Mutating a nanobody against a phage minor tail protein

The target was a minor tail protein, or possibly one domain of it, from an unclassified Caudoviricetes phage. The site combined a helix end and its adjoining loop with a largely hydrophobic helical stretch near the C-terminus.

Target sequence: MTRTTIVDVRRVFTERYVSQLQTLGYPTDGLSLERTESRAFIVVDDNDDRRPGPGVVGNGMEAGMIGGTAAEAYETLVTIAKTLEFAGGWMVQNAERVLR

Starting nanobody (VHH) sequence: QVQLQESGGGLVQPGGSLRLSCAASGGTIGIGLMSWVRQAPGEGREWVSSIVGKDSKTFYADSVKGRFTIARDNVKNTLYLLMDSLKSDDTAVYYCAKLQLDLSFRLVVHWGQGTQVTVSS

Here is the predicted structure of the unmutated complex.
Amino acid sequence: MTRTTIVDVRRVFTERYVSQLQTLGYPTDGLSLERTESRAFIVVDDNDDRRPGPGVVGNGMEAGMIGGTAAEAYETLVTIAKTLEFAGGWMVQNAERVLR
Amino acid sequence: QVQLQESGGGLVQPGGSLRLSCAASGGTIGIGLMSWVRQAPGEGREWVSSIVGKDSKTFYADSVKGRFTIARDNVKNTLYLLMDSLKSDDTAVYYCAKLQLDLSFRLVVHWGQGTQVTVSS
Repeated sequence: MTRTTIVDVRRVFTERYVSQLQTLGYPTDGLSLERTESRAFIVVDDNDDRRPGPGVVGNGMEAGMIGGTAAEAYETLVTIAKTLEFAGGWMVQNAERVLR
Repeated sequence: QVQLQESGGGLVQPGGSLRLSCAASGGTIGIGLMSWVRQAPGEGREWVSSIVGKDSKTFYADSVKGRFTIARDNVKNTLYLLMDSLKSDDTAVYYCAKLQLDLSFRLVVHWGQGTQVTVSS
């Protein structure tokens, strides 16, 4: 069994979630991955009044919450990133058709 | 929001060269997908080239491969199209375009105003 670490959460945030938002054209310089006092993981956009990052539903008592544990936060980010990756891949592969 | 303005078009002889510029304001060209599209008189739009903002990967239509180069300068926030070995078939209005998804995940295209390229002997 593999333990999910804070490093894993930070890596998927940077290398998949943020990366794919940049391909889609979202400004990402205000996005941050943070820990609350209760040790929950949140993703918020400092440039958008600290609202939850794109695709984050915020289903806890804290805005932008993606999980109370590293494993939960990791799975939440992977789920969102897969959707963003599909959309980004489609946009790049179909630019010729879309721009006609 | 994002505003795009092309320049650098003109009249050139076959075999000549031009560099088109697309100055952007109200948003960075360093994210999203930046593209050149052309439209000849009486025809539909034809995609020419794209560059991905994040990793600078480039793509070209077969009709321009080896002759055209897309490039950008993130400091000047300007997209370029370097056109070499121009042919009469390259005569068109050239538009700069930015593709992105908005926050509702709808596909949005921002278009420039266009610059005329005429290749004539």

All structures and binding effects here were computed, not measured. Numbering is sequential along each chain, without an antibody scheme.

In the starting model, binder G32 and L101 made backbone-to-backbone hydrogen bonds with target Q22 and L24, respectively. Hydrophobic CDR side chains covered target L84, W90, M91, V92 and V98, while the binder's framework residues V37 and W111 met target L99. Each round mutated the template, meaning the best binder so far.

1. Predicted binding deteriorated after I31->L, K54->R and F59->G. In the template, I31 had touched target Q22, G25 and P27, K54 target S19 and Q22, and F59 target V92. Removing the aromatic ring may have uncovered that valine, but the variant had no reliable pose to show it. The starting design remained the template.

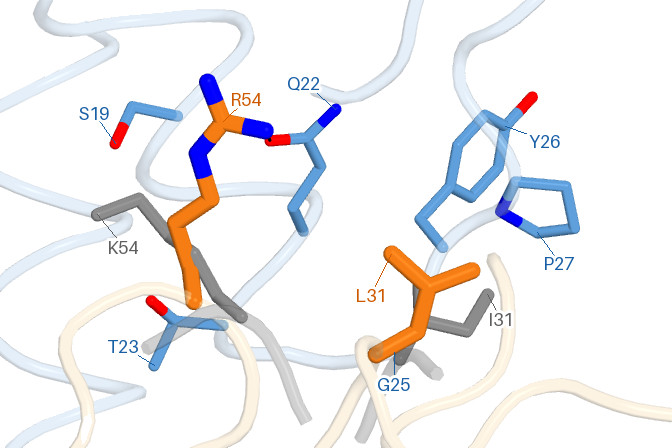
I31->L and K54->R near target S19, Q22 and P27, with old side chains gray, new ones orange and target residues blue. Throughout, dashed lines are the polar contacts of just the one model drawn; the text goes by what most predictions agree on, which may be fewer bonds.

2. In the variant with L103->I, S104->R and F105->T, predicted recognition was far poorer, and the mutations were dropped. In CDR3, L103 had rested on target Y26 and F105 on target L84, while S104 had no steady partner. No dependable pose emerged, though a small, polar threonine was plausibly a poor substitute for phenylalanine against a leucine.

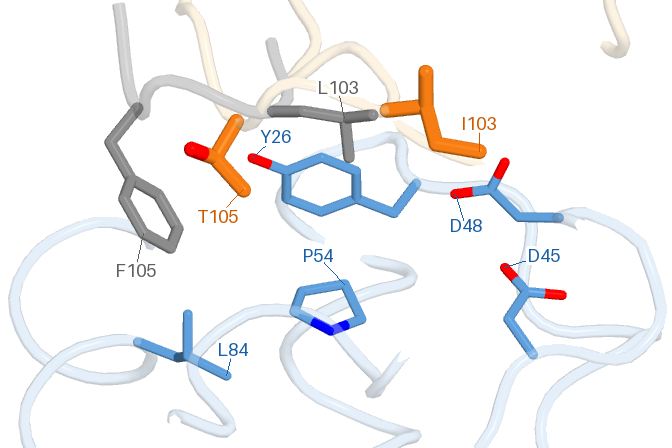
L103->I and F105->T, overlaid on the template's pose, with target Y26 and L84.

3. With G32->Q, L99->Y and F105->V, the modelled interaction was severely undermined, so the template stood. The variant could not be placed confidently. Glutamine added a side chain where G32 had bonded to the target backbone, and tyrosine added bulk where binder L99 had fitted against target M91, V98 and L99. Either might have crowded the interface, while valine offered less reach toward target L84.

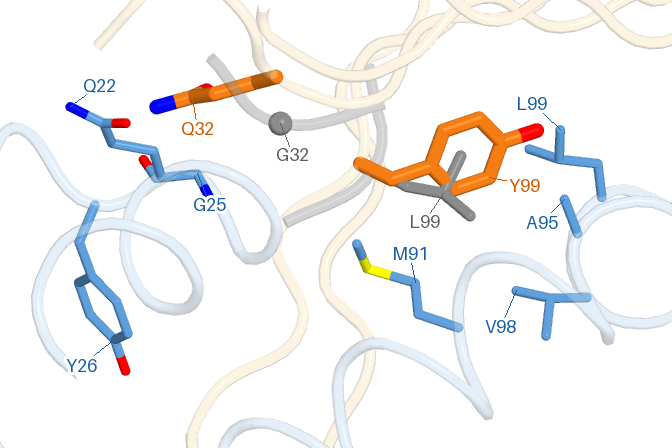
L99->Y and G32->Q, overlaid on the template's pose, with target Q22, M91 and V98.

4. Given I29->V, I31->L and K54->P, the binder was predicted to bind far better, and it became the template. L31 kept the contacts with target Q22, G25 and P27 and added Y26. P54 lay against target S19 and Q22, as lysine had, and position 29 still had no steady contact. Binder L33 gained target A95 and L101 gained target A87 and M91, although some other CDR3 contacts lapsed. Leucine may have fitted the target loop better while proline stiffened CDR2, but their effects were not separated. I31->L had also appeared in round 1, so it did not guarantee a gain.

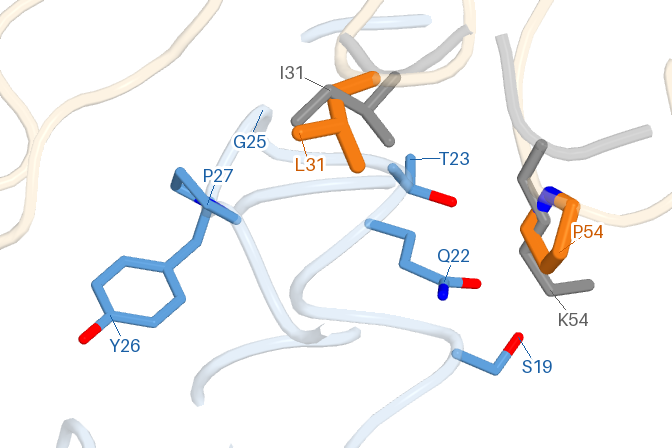
I31->L and K54->P with target S19, Q22, G25, Y26 and P27.

5. Computed binding deteriorated sharply after L99->A and L101->I, and neither was kept. Binder L99 had packed against target M91 and A95, whereas alanine only grazed that helix. I101 preserved the backbone bond and packing with target L24, but exchanged target A87 and M91 for Y26. Both mutations thinned CDR3's hydrophobic cover of target M91, a likely cause of the loss.

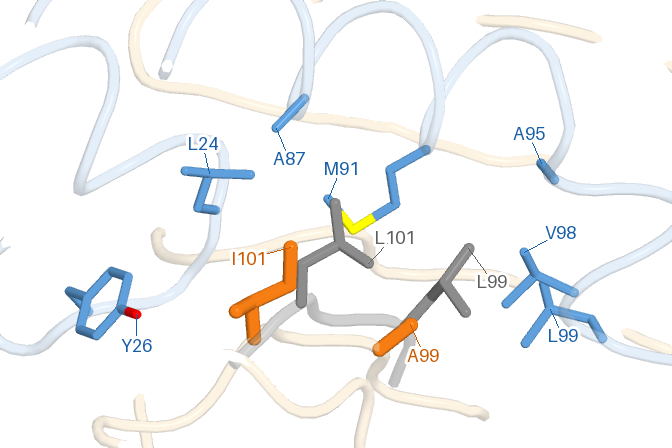
L101->I and L99->A with target L24, A87, M91 and A95.

6. In the variant with L31->F, V52->G and G53->Y, predicted recognition was much poorer, leaving the template unchanged. F31 lacked leucine's contacts with target Y26 and P27, and G52 gave up target V92. Y53 made new hydrogen bonds to target Q22 and T23, where glycine had hardly reached. Those bonds apparently could not offset the lost packing.

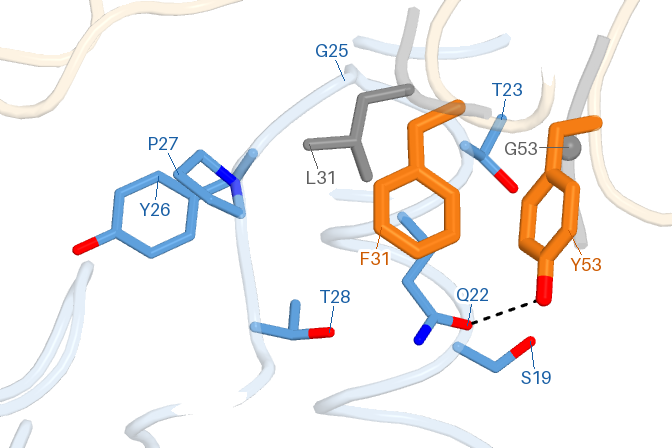
L31->F and G53->Y with target Q22, T23, Y26 and P27.

7. Due to V52->L, L103->F and L107->W, the computed interaction was badly undermined, and the variant was discarded. Position 52 shifted from target V92 to T23, F103 kept target Y26 but lost target P54, and position 107 left target V98 for L24, A87, W90 and M91. Binder L31 and L33 also lost contacts, suggesting that the larger side chains displaced the binder despite tryptophan's broad packing.

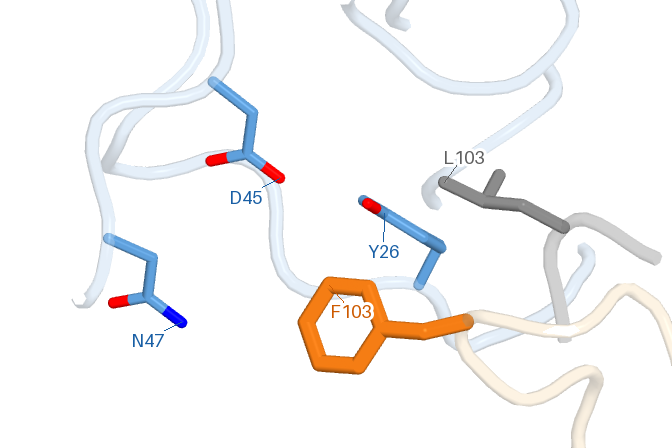
L103->F with target Y26, D45 and N47, the template overlaid on the variant's pose.

8. With L31->F, G32->Y and L99->Y, the binder was expected to bind far worse and was set aside. Aromatic rings replaced the binder residues at target Q22 and the adjoining loop, and at target M91 and A95. Crowding was a reasonable guess, but there was no trustworthy pose to inspect.

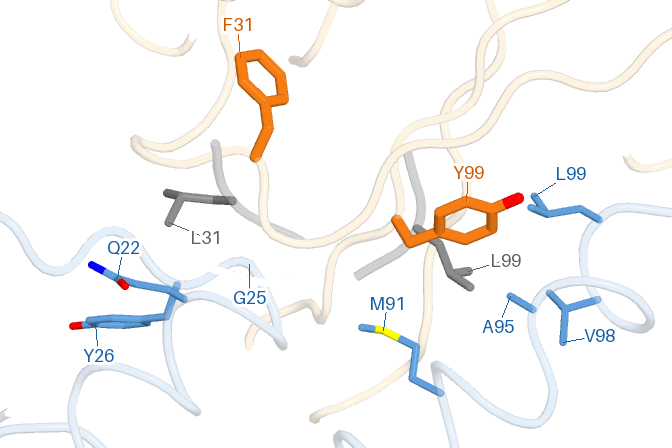
L31->F and L99->Y, overlaid on the template's pose, with target Q22, Y26, M91 and A95.

9. Predicted binding deteriorated greatly after L31->Y and L99->A, so the template was retained. Y31 hydrogen-bonded to target Q22 but abandoned G25, Y26 and P27 of the target loop. A99 again only brushed the target helix, as in round 5. A new polar contact seemed a poor exchange for close packing in both patches.

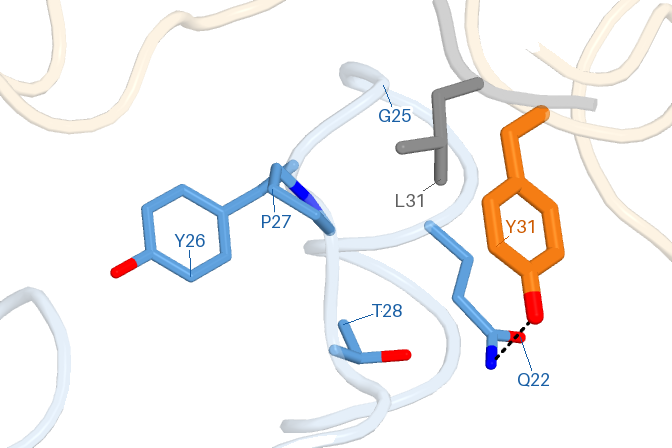
L31->Y with target Q22, G25, Y26 and P27.

10. In the variant with G32->R, L33->H and L103->I, modelled recognition was far poorer, and nothing was carried forward. No credible pose was found. Arginine might have obstructed the backbone bond to target Q22, and histidine brought polarity where L33 had covered target V92 and A95. The effect of changing L103, which had touched target Y26 and P54, was unclear.

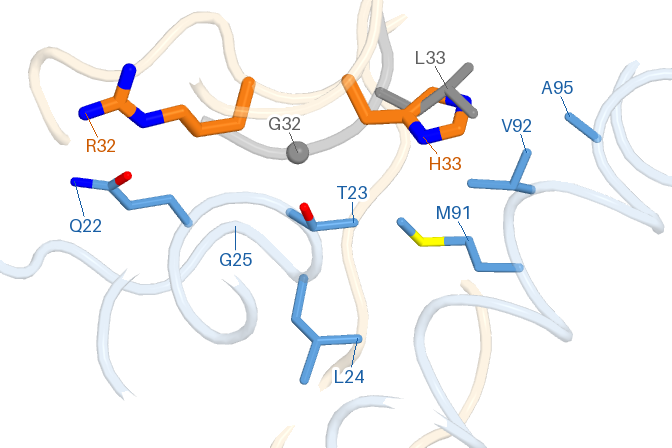
L33->H and G32->R, overlaid on the template's pose, with target Q22, V92 and A95.

11. Due to L31->T, A97->Y and F105->M, the predicted interaction was strongly undermined, and the template stayed. Threonine offered the target loop less nonpolar surface than leucine, tyrosine added bulk where A97 had just reached target L99, and methionine replaced a ring lying on target A87. Without a reliable pose, the cause remained open.

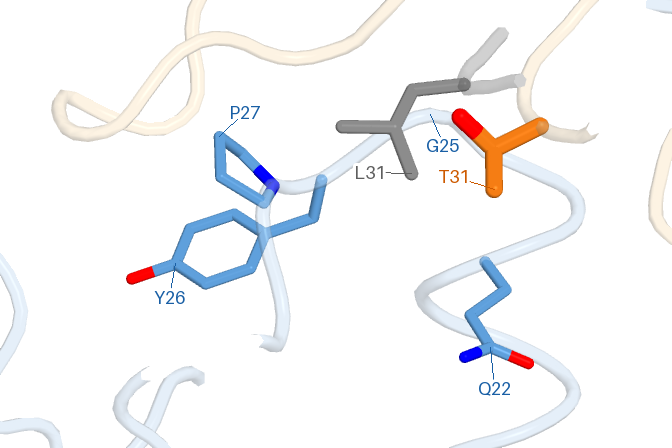
L31->T with target Q22, G25, Y26 and P27.

12. Given L31->K, V52->T and L107->P, the binder was predicted to bind much worse and was not kept. K31 held only target Q22, losing the loop. T52, similar to valine in shape but polar, scarcely touched target V92. P107 preserved leucine's contact with target V98, so the contacts pointed more toward the two polar substitutions.

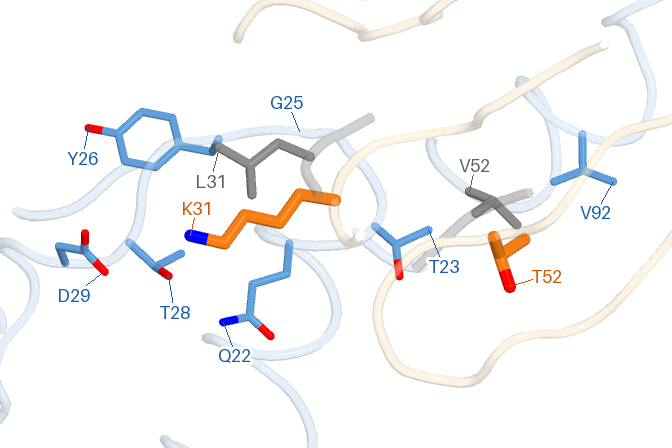
L31->K and V52->T with target Q22, T23, Y26 and V92.

13. Predicted binding improved after T28->S, S56->A and Q100->R, and this variant became the template. Binder positions 28 and 56 had no steady target contact before or after. Binder R100 only skimmed target L24, G25 and M91, as glutamine had. The contacts did not explain the gain.

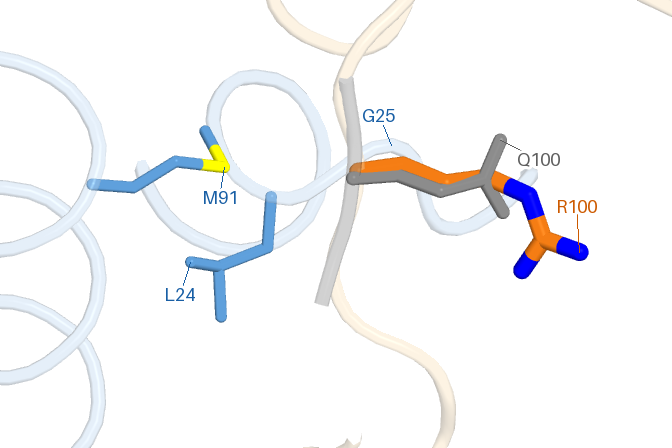
Q100->R with target L24, G25 and M91.

14. In the variant with L31->I and P54->N, computed recognition was far poorer, and both mutations were rejected. Returning to isoleucine lost target Y26 and P27. N54 kept proline's packing on target S19 and added hydrogen bonds to target S19 and T23. Such bonds compete with water and may have been worth less than leucine's shape or proline's rigidity. This agreed with round 4, although the two positions again changed together.

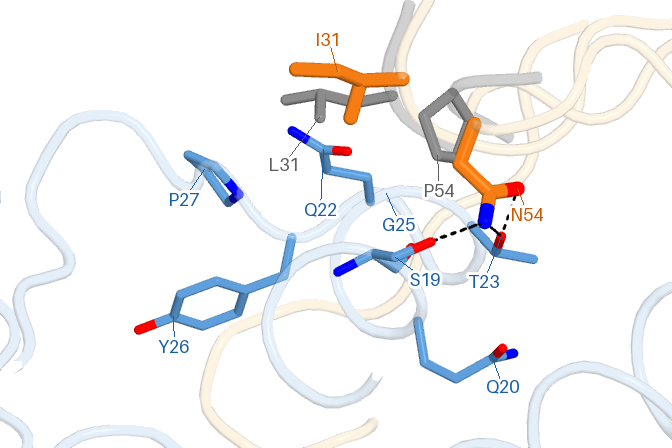
L31->I and P54->N with target S19, T23, Y26 and P27.

15. With G32->Q, L99->M and L107->E, the modelled interaction was severely undermined, and the template held. The variant had no convincing pose. It removed the glycine bonded to target Q22, altered the packing against target M91 and A95, and put a charge where leucine had met target V98. Any of these could have contributed.

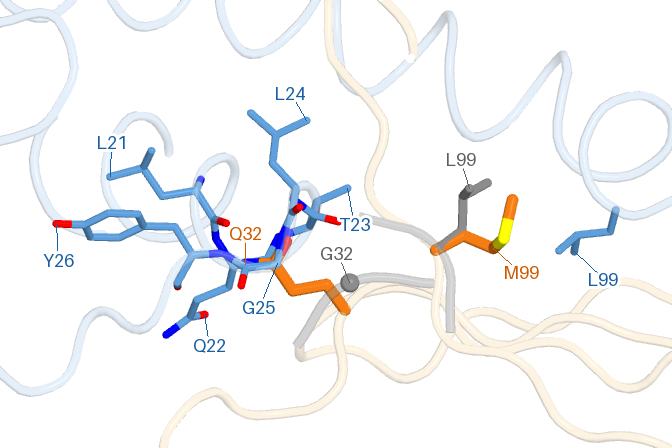
L99->M and G32->Q, overlaid on the template's pose, with target Q22, L24 and L99.

16. Given S104->A and L107->P, the binder was expected to bind better, and it became the template. Position 104 still had no steady partner. P107 rested on target W90 instead of V98, and binder V109 gained target L99. Proline rings often pack well on tryptophan and can restrain a loop, though A104 may also have helped. The result suggested that proline was not the main liability in round 12.

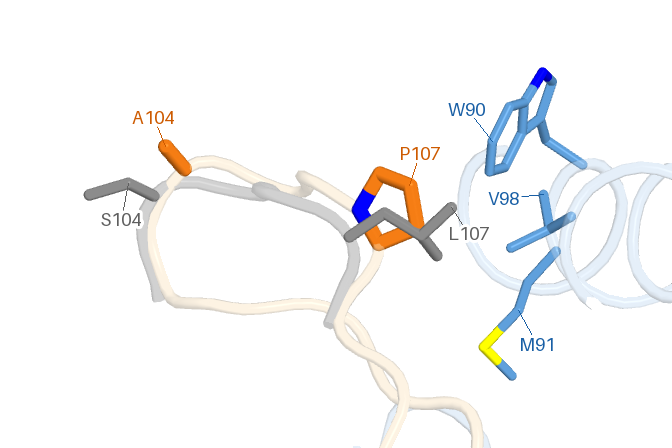
L107->P and S104->A with target W90, M91 and V98.

17. Predicted binding remained comparable after G30->A and K57->R, so the template was unchanged. A30 grazed target Q22 just as glycine had. R57 came lightly against target T23 and V92, whereas lysine had no steady contact. Both positions seemed too peripheral for these modest changes to matter.

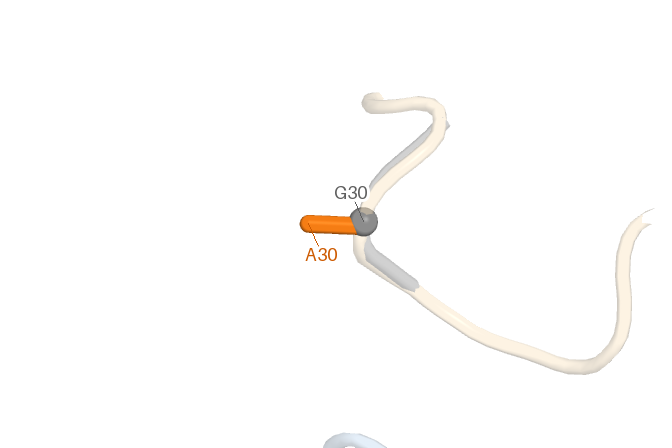
G30->A, with no target residue near enough to be drawn.

18. In the variant with G32->Y, L33->M and F59->N, predicted recognition was much poorer, and the mutations were dropped. As with every earlier replacement of G32, no reliable pose emerged, consistent with a need for glycine beside target Q22. However, L33 and F59 had both covered target V92, so disturbing that hydrophobic patch was another possible cause.

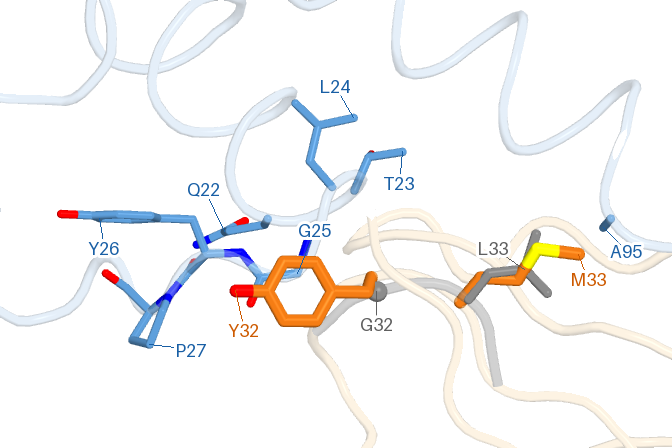
L33->M and G32->Y, overlaid on the template's pose, with target Q22, G25 and A95.

19. With D55->G, K57->R and R100->I, the computed interaction was essentially undisturbed, and the template was kept. Binder position 55 still made no steady contact, and R57 only brushed target V92. I100 packed against target G25, which arginine had merely skimmed, but this brought no evident net benefit.

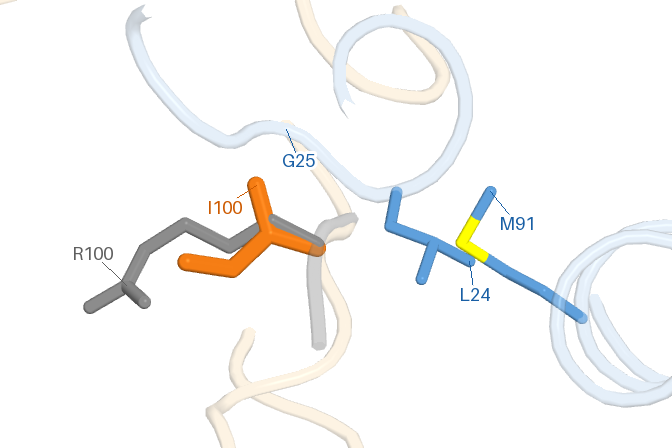
R100->I with target L24, G25 and M91.

The best design overall came from round 16 and carried T28->S, I29->V, I31->L, K54->P, S56->A, Q100->R, S104->A and L107->P. It was predicted to bind far better than the starting nanobody, with a confidently modelled interface.

Final sequence: QVQLQESGGGLVQPGGSLRLSCAASGGSVGLGLMSWVRQAPGEGREWVSSIVGPDAKTFYADSVKGRFTIARDNVKNTLYLLMDSLKSDDTAVYYCAKLRLDLAFRPVVHWGQGTQVTVSS

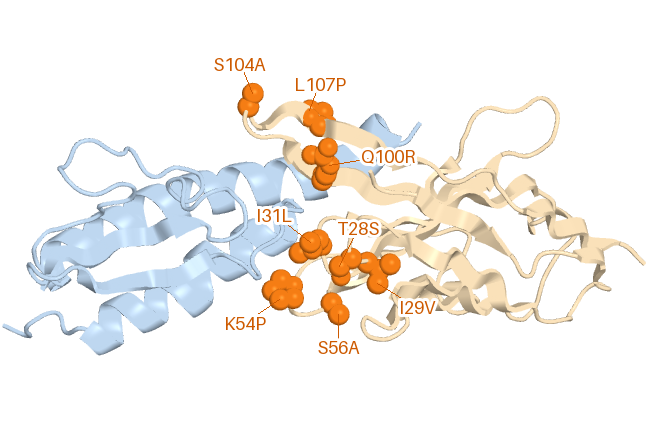
The whole final complex, with the target pale blue, the binder pale orange and side chains that differ from the start as orange spheres.

For this target, the predictions favored closely fitted nonpolar side chains around the backbone hydrogen bonds from binder G32 to target Q22 and from binder L101 to target L24. At the helix end and loop, they favored leucine at binder position 31 to reach target Y26 and P27, glycine at 32, and proline at 54 against target S19, with binder L103 also on target Y26.

Along the C-terminal stretch, they favored binder L33, V52 and F59 around target V92, and leucines at binder 99 and 101 over target M91. Binder F105 on target T83 and L84, P107 on target W90, and V37, V109 and W111 around target L99 completed the hydrophobic surface.

The predictions disfavored combinations that replaced binder G32, put aromatic or polar residues at 31, changed the size of 52 or 99, or traded hydrophobic packing for side-chain hydrogen bonds or charge. Binder positions 30, 55, 57 and 100 tolerated the changes tried. Since every round changed several residues, each single-position preference remained an inference.